The target is a protein from Rhodospirillales that contains a HicB-like antitoxin domain, and the sequence shown may be only one domain of it. The site, approached here by a nanobody, spans a set of strands, a neighbouring helix and the loops beside them.

Target sequence: MAARYYPAILEKSSTGFGVHFPDLDGCTSAGETMEQAAANAEEALALHLSGMRKDGDRIPEPTPLDQVRADPDVTEAARILVRADLPAGRCAST

Starting nanobody: QVQLVESGGGLVQPGRSLRLSCAASGYISRHYGMAWYRQAPGKQRELVASIYFGDVTLYADSVKGRFTISRDNGKNTVYLQMNSLKPEDTAVYYCNVIGSGYWGQGTQVTVSS

Here is the predicted structure of the unmutated complex.
Amino acid sequence: MAARYYPAILEKSSTGFGVHFPDLDGCTSAGETMEQAAANAEEALALHLSGMRKDGDRIPEPTPLDQVRADPDVTEAARILVRADLPAGRCAST
Amino acid sequence: QVQLVESGGGLVQPGRSLRLSCAASGYISRHYGMAWYRQAPGKQRELVASIYFGDVTLYADSVKGRFTISRDNGKNTVYLQMNSLKPEDTAVYYCNVIGSGYWGQGTQVTVSS
């Protein structure tokens, strides 16, 4: 297993907080609080990456957090790093 | 390339129900976060409902208790059940893959007598 850290954007909504990952379209989590949304993001990321590996998809390298561009249409509440553990042997480059 | 197709819109009387569907095709994970937005003429587009990883759902205050977002992970399809419809729900409804530029063309919902 190799650890990687993906940037995630927390945005405030009228009923809670949403999370999305700039490197991973459709990878999301949410919660009523920032803490809940962040905790859910770890599970969401792991499952999203697992699905990509099963499909044979190339896993994107994380964008460094300080290089993530702001989206003017998003009311950004926070930026966080979310850890993922990737198996070294299952999707080896061959 | 993800393609999104909304369906289920129509003209209904106040107090009635409609169910919108959003079928996703192309490359997506079955765990993709999905959202419904709406835009009425002359108004800004607004978020209506979202479904995130783990089936966590969020709703706009104006629809909470009346609308329910759900999905069928096996079909990559997201639904919006709209109950107790009001004239102010009249809009074009769009679905979206959260965090992406993937939007459908929209489906019209009109609530009037």

Numbering runs sequentially along each chain, not by an antibody scheme. Every statement about binding comes from a prediction of the interface, and the structures too are computed, not measured.

At the start, the nanobody's CDR1 and CDR3 meet the target loop at Asp25 and Gly26. CDR2 lies across the target strand from Thr28 to Ala30 and reaches the helix around Ala44. Each candidate is compared with the parent sequence, meaning the best design up to that point.

The first candidate combines Y27K in CDR1 with V56S and L58N in CDR2, and its predicted affinity is lower. In the parent, Tyr27 has no lasting contact, while Val56 rests on the target's Ala30 and Leu58 on its Ser13. The candidate cannot be placed with confidence. Making both CDR2 side chains polar may sacrifice useful packing, but the three effects cannot be separated.

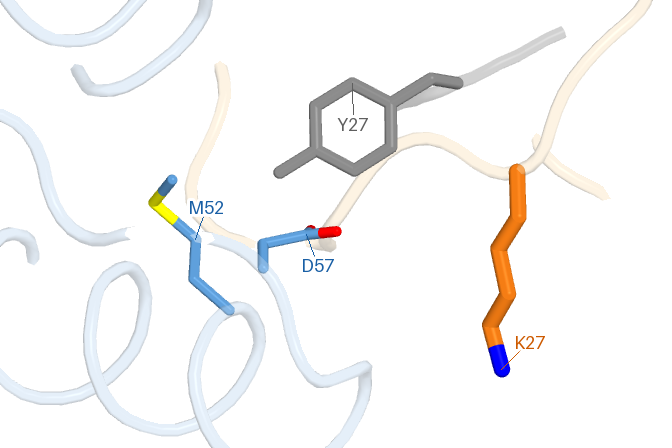
Y27K near the target's Met52 and Asp57, overlaid on the parent pose, with the old side chain gray, the new one orange and target residues blue. Dashes in these pictures mark polar contacts in a single prediction; only those that persist from model to model count as bonds in the text.

With F53I and Y59F, both in CDR2, computed binding goes down. The binder's Phe53 lies against Glu43, Ala44 and Leu47 on the target helix, whereas Tyr59 has no steady partner. No reliable pose emerges. The loss of the ring at 53 is the likelier cause, since that position touches the target.

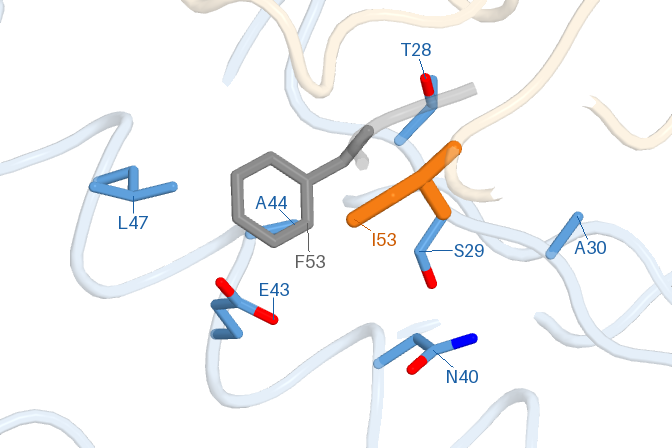
F53I beside the target's Thr28, Glu43, Ala44 and Leu47.

F53V, tried alone, comes out behind in the prediction. The placement is again uncertain, and here a single replacement is responsible. Valine is hydrophobic but short and branched, so it probably cannot cover the helix around the target's Ala44 and Leu47 as a flat ring does.

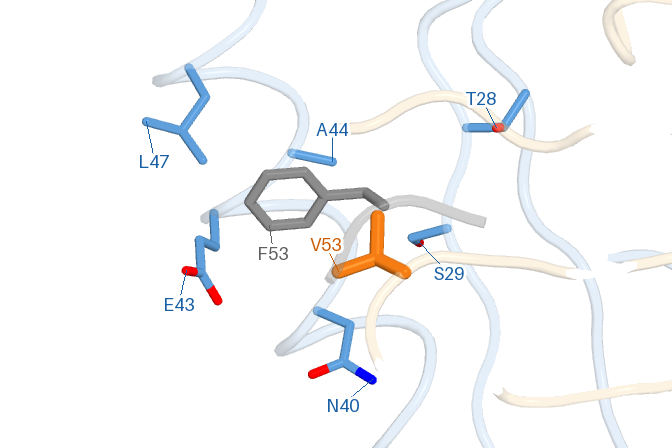
F53V with the target's Glu43, Ala44 and Leu47.

The CDR1 pair Y32R and G33E is predicted to weaken binding. The parent's Tyr32 sits against the target's Gly26 and His48, and Gly33 forms a main-chain hydrogen bond with that same Gly26. The candidate has no dependable pose. Two long, charged side chains may be hard to fit where the backbones come so close.

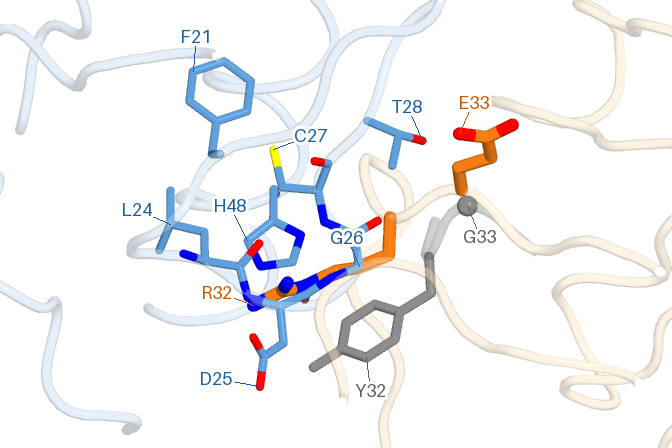
Y32R and G33E overlaid on the parent pose, near the target's Asp25, Gly26 and His48.

When Y32R is paired with L58V, predicted affinity is lower. Gly33 is intact, but the binder gives up the ring that touches the target's Gly26 and His48 and shortens the side chain that reaches Ser13. The model finds no convincing arrangement. Arginine may suit position 32 poorly, though it is not tested alone.

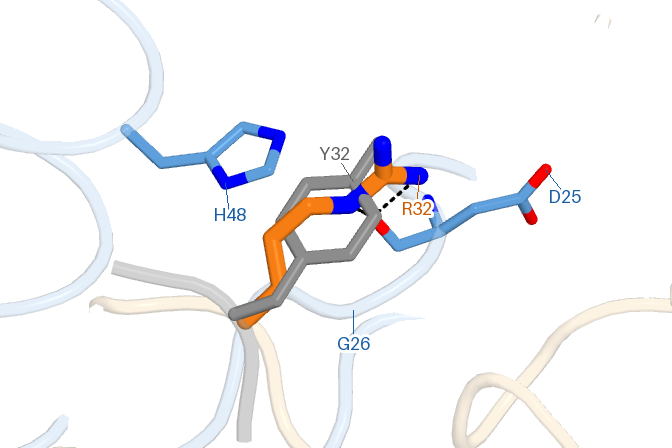
Y32R beside the target's Asp25, Gly26 and His48.

The next candidate carries Y52N and L58N in CDR2 and G99K in CDR3, and computed binding goes down. The parent's Tyr52 covers the target's Gly18, Thr28, Ser29 and Ala30, small residues that leave room for a broad ring. Leu58 meets Ser13, and Gly99 only grazes His20 and Asp25. Asparagine at 52 would probably leave much of the strand surface uncovered, but without a trustworthy pose the cause stays open.

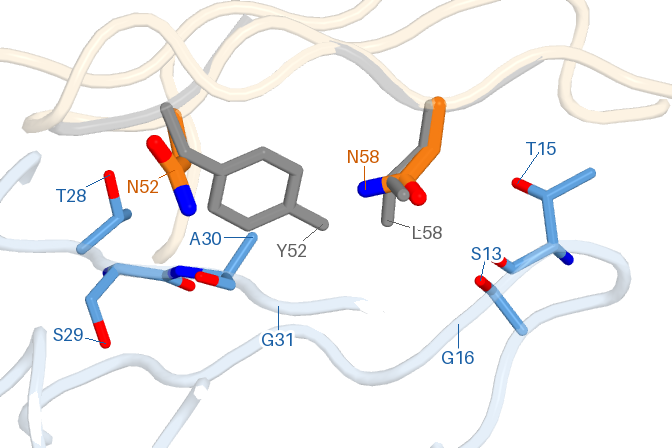
Y52N and L58N overlaid on the parent pose, with the target's Ser13, Thr28, Ser29 and Ala30.

With Y32W alone, predicted affinity is higher. Tryptophan keeps the tyrosine's contacts with the target's Gly26 and His48 and extends to Asp25. In this pose, the larger ring seems to cover more of the loop, where glycine leaves the backbone exposed. This candidate becomes the parent sequence.

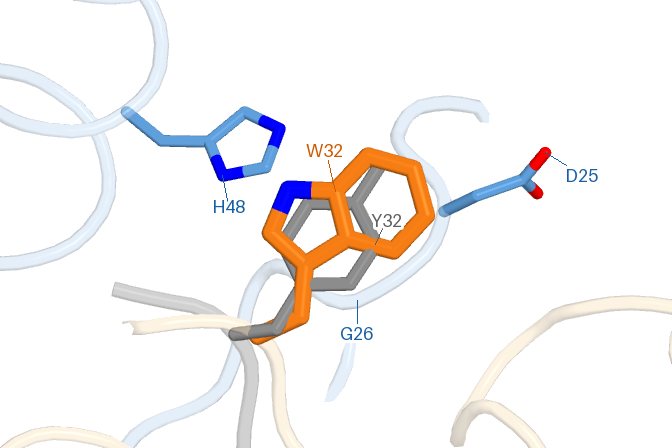
Y32W with the target's Asp25, Gly26 and His48.

H31Y, one position earlier in CDR1, comes out behind in the prediction. The binder's His31 only brushes the target's Gly26, yet with tyrosine there the complex is no longer modelled reliably. So faint a contact does not explain the result.

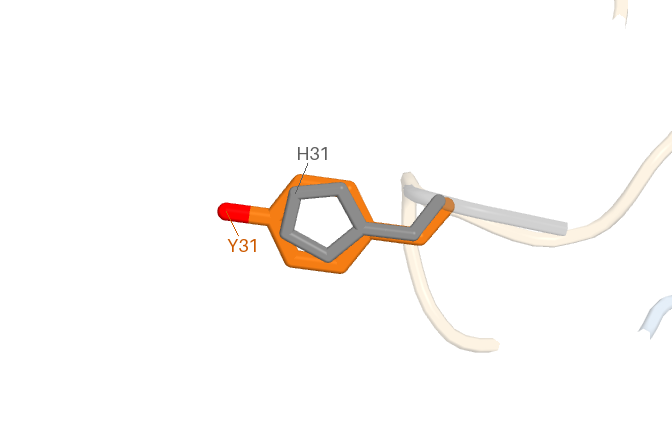
H31Y overlaid on the parent pose, with no target residue close enough to be drawn.

Together, Y52I, F53Y and S100L are predicted to weaken binding greatly. In the parent, Tyr52 covers the target's strands and Ser100 in CDR3 touches Asp25. Phe53 leans on Ala44 and Leu47, with its backbone hydrogen-bonded to Thr28. The candidate has no settled pose. It removes one ring, lengthens the other and puts a hydrophobic group beside an acid, any of which could be costly.

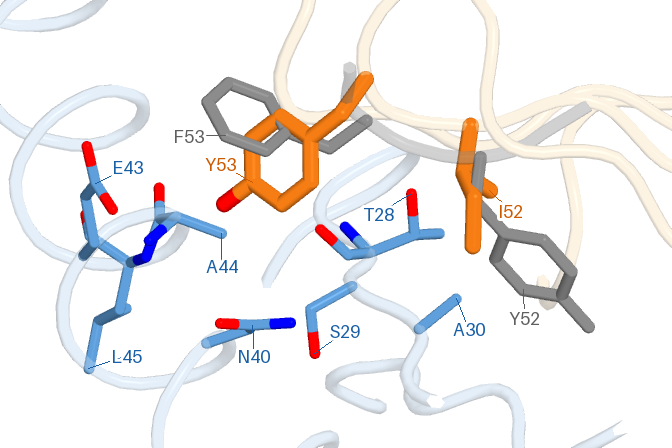
Y52I and F53Y overlaid on the parent pose, near the target's Thr28, Ala30 and Ala44.

Y59S leaves computed binding about the same. In the current parent, Tyr59 hydrogen-bonds to the target's Ser14 through its own backbone, while serine makes only a glancing contact there. Neither the ring nor that bond appears to matter much in this pose. The parent sequence keeps Tyr59.

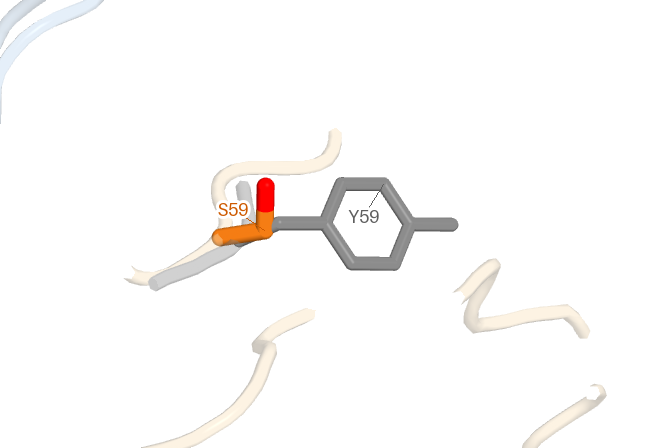
Y59S, with no target residue near enough to be shown.

For G33T, I98L and Y102M, predicted affinity is far lower. The parent's Gly33 and Ile98 both form backbone hydrogen bonds with the target's Gly26. Ile98 also lies against His20 and Thr28, and Tyr102 against Asp25. The candidate's placement is unreliable. A branched side chain at 33 might crowd the backbone pairing, although all three replacements disturb the surroundings of the same target loop.

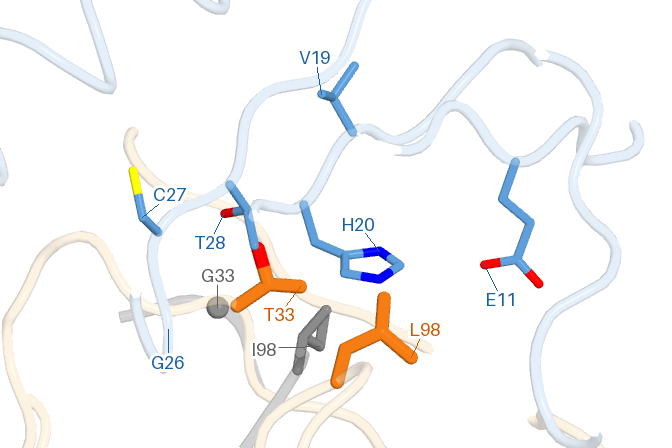
I98L and G33T overlaid on the parent pose, with the target's His20, Gly26 and Thr28.

A candidate with Y52V, F53L, Y59R and S100T comes out far behind in the prediction. It removes the CDR2 rings that cover the target's strands and helix, and alters the residues next to its Ser14 and Asp25. No credible pose remains. Losing both rings at 52 and 53 is a plausible cause, but no replacement is isolated.

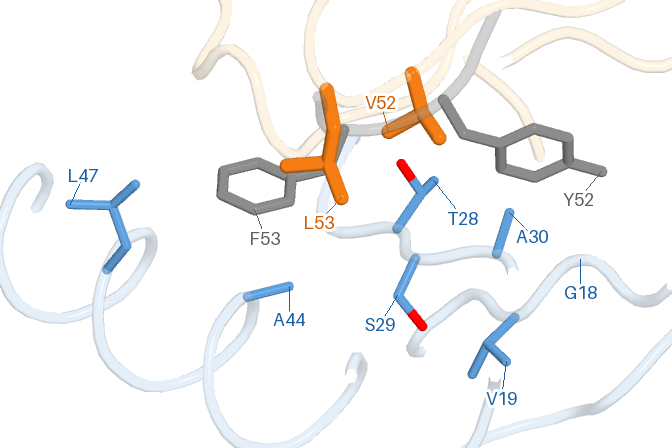
Y52V and F53L overlaid on the parent pose, beside the target's Gly18, Thr28, Ala44 and Leu47.

With F53W, L58I and I98N, computed binding goes down sharply. The parent's Phe53 meets the target helix, Leu58 now touches Thr15, and Ile98 rests on His20 and Thr28. The candidate's position is unresolved. Tryptophan may be too bulky for the space by the helix, and asparagine offers less nonpolar surface at 98, so more than one explanation fits.

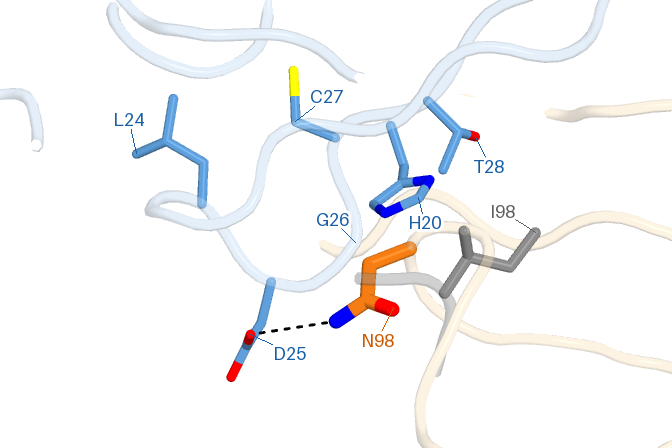
I98N among the target's His20, Asp25, Gly26 and Thr28.

The combination of W32N, G99R and S100T is predicted to strengthen binding. The pose shifts. Where Gly99 made only faint contact, Arg99 lies along the target's His20 and Thr28, pairs its backbone with Gly26 and forms a salt bridge with Asp71. Asn32 trades the tryptophan's packing for a hydrogen bond to the backbone of the target's Gly26, and Thr100 only skims Asp25 and Gly26.

Elsewhere, the binder's Phe53 gains contact with Glu43, and Leu58 with Gly16. Gly33 loses its bond to Gly26, Tyr52 leaves Gly18, and the framework's Arg45 loses a salt bridge with the target's Asp73. Arginine's long stem and charged tip seem well matched to a strand surface with an acid beyond it, though the gain belongs to the three replacements jointly. All are carried forward.

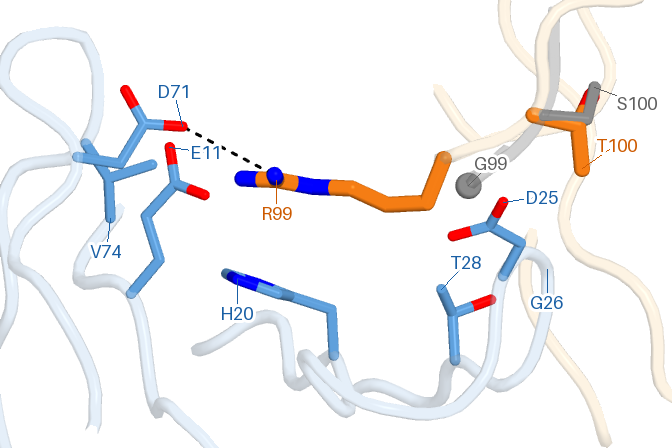
G99R and S100T, with the old binder overlaid on the new pose, near the target's His20, Gly26, Thr28 and Asp71.

With Y27R and F53H, predicted affinity is much higher. Tyr27 has no steady contact, whereas Arg27 forms salt bridges with the target's Asp55 and Asp57, at the end of the helix and in the loop after it. His53 keeps the phenylalanine's contacts with Glu43 and Leu47, perhaps because it is also a compact, flat ring. The binder's Leu58 loses touch with Thr15. The new charge pairing is the likeliest source of the gain, though it is not tested separately. This is the new parent sequence.

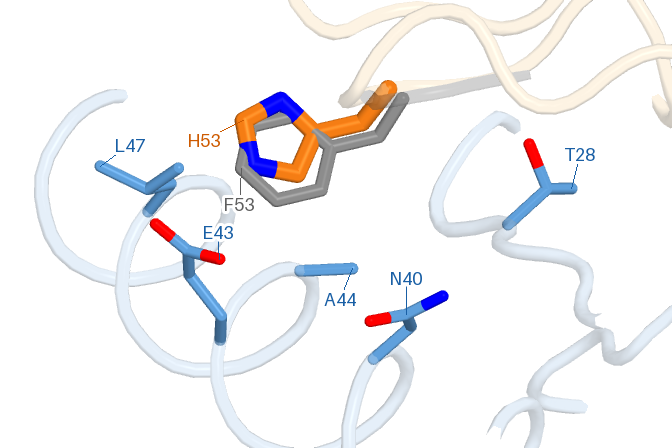
F53H with the target's Glu43, Ala44 and Leu47.

The candidate with H31Y, D55G, I98P and G101N comes out ahead in the prediction. The parent's His31 touches the target's Leu47, but Tyr31 settles on Gly26 and His48, where the ring at 32 used to lie. That vacancy may be why tyrosine is accommodated now and was not beside Trp32. Pro98 has only light contact with Gly26 and Thr28, replacing isoleucine's packing on Thr28. The binder's positions 55 and 101 have no stable contact before or after.

The unchanged Arg30 gains packing against the target's His48, Gly51 and Met52. Meanwhile Arg27 loses its salt bridges, and Asn32 loses its bond to Gly26. The gain may therefore reflect a rearranged CDR1 more than any one side chain. All four replacements join the parent sequence.

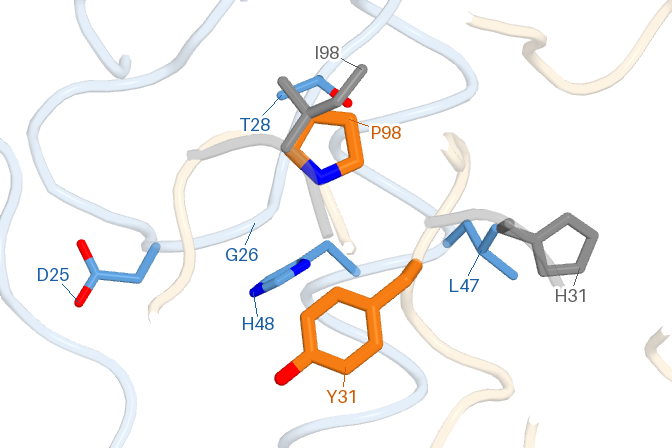
H31Y and I98P near the target's Gly26, Thr28 and His48.

R27K, R30N and L58R together are predicted to weaken binding substantially. The parent's Arg30 lies along the target helix and forms salt bridges with Asp55 and Asp57. Asn30 still touches His48 and Gly51 and makes a backbone hydrogen bond to His48, but it loses Met52 and both acids. Lys27 gains a salt bridge with Asp57 in place of arginine's packing on Asp55.

In CDR2, Arg58 keeps the target's Ala30 and hydrogen-bonds to Ser13, but gives up Gly16. The binder's Val56 also loses contact with Gly31, and Tyr59 loses its backbone bonds to Ser14 and Thr15. The new polar contacts apparently do not make up for losses at both ends of the site, and the parent sequence stands.

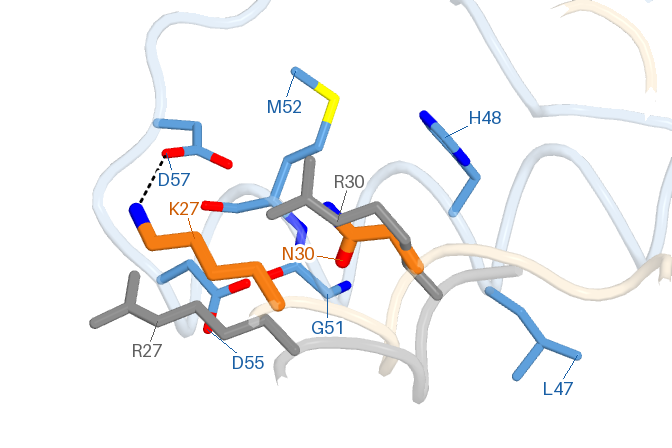
R30N and R27K beside the target's His48, Met52, Asp55 and Asp57.

The best design overall carries Y27R, H31Y, Y32N, F53H, D55G, I98P, G99R, S100T and G101N relative to the start. Its predicted affinity is far higher than the starting nanobody's, and its interface is modelled with confidence.

Final nanobody: QVQLVESGGGLVQPGRSLRLSCAASGRISRYNGMAWYRQAPGKQRELVASIYHGGVTLYADSVKGRFTISRDNGKNTVYLQMNSLKPEDTAVYYCNVPRTNYWGQGTQVTVSS

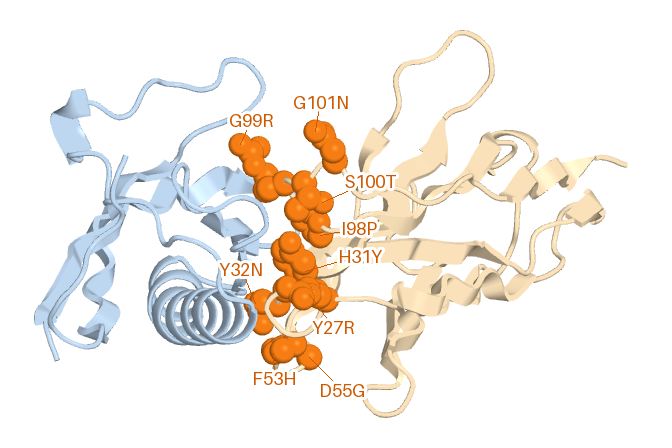
The final complex, with the target pale blue, the binder pale orange and the side chains that differ from the start as orange spheres.

The predictions favor a binder with long, positively charged side chains reaching two acidic areas of this target. Arg30 runs along the helix to the target's Asp55 and Asp57, with Arg27 resting on Asp55. Arg99 reaches the target's Asp71 while hydrogen-bonding to His20 and pairing backbones with Gly26.

Between these, they favor an aromatic ring over the target's Gly26 and His48, supplied in the end by Tyr31. Beside it, the small, polar Asn32 bonds to the target's Thr28 backbone and touches Ala44. In CDR2, Tyr52 covers the strand from Thr28 to Ala30, and the nonpolar Val56 and Leu58 cover Ala30 and the nearby glycines. The backbone of Tyr59 and the framework's Asp61 and Lys64 hold the target's Ser14 and Thr15. Position 53 fares best with phenylalanine or histidine, although it has no steady contact in the final model.

The predictions disfavor aliphatic or larger aromatic side chains at 53, loss of the ring at 52, arginine at 32, any side chain at 33, shortening Arg30, and polar residues at 56 or 58. Most of these warnings come from combined replacements and are provisional. Added positive charge appears useful only where it can reach an acid without costing packing, and a replacement's value can change with its neighbours, as H31Y shows.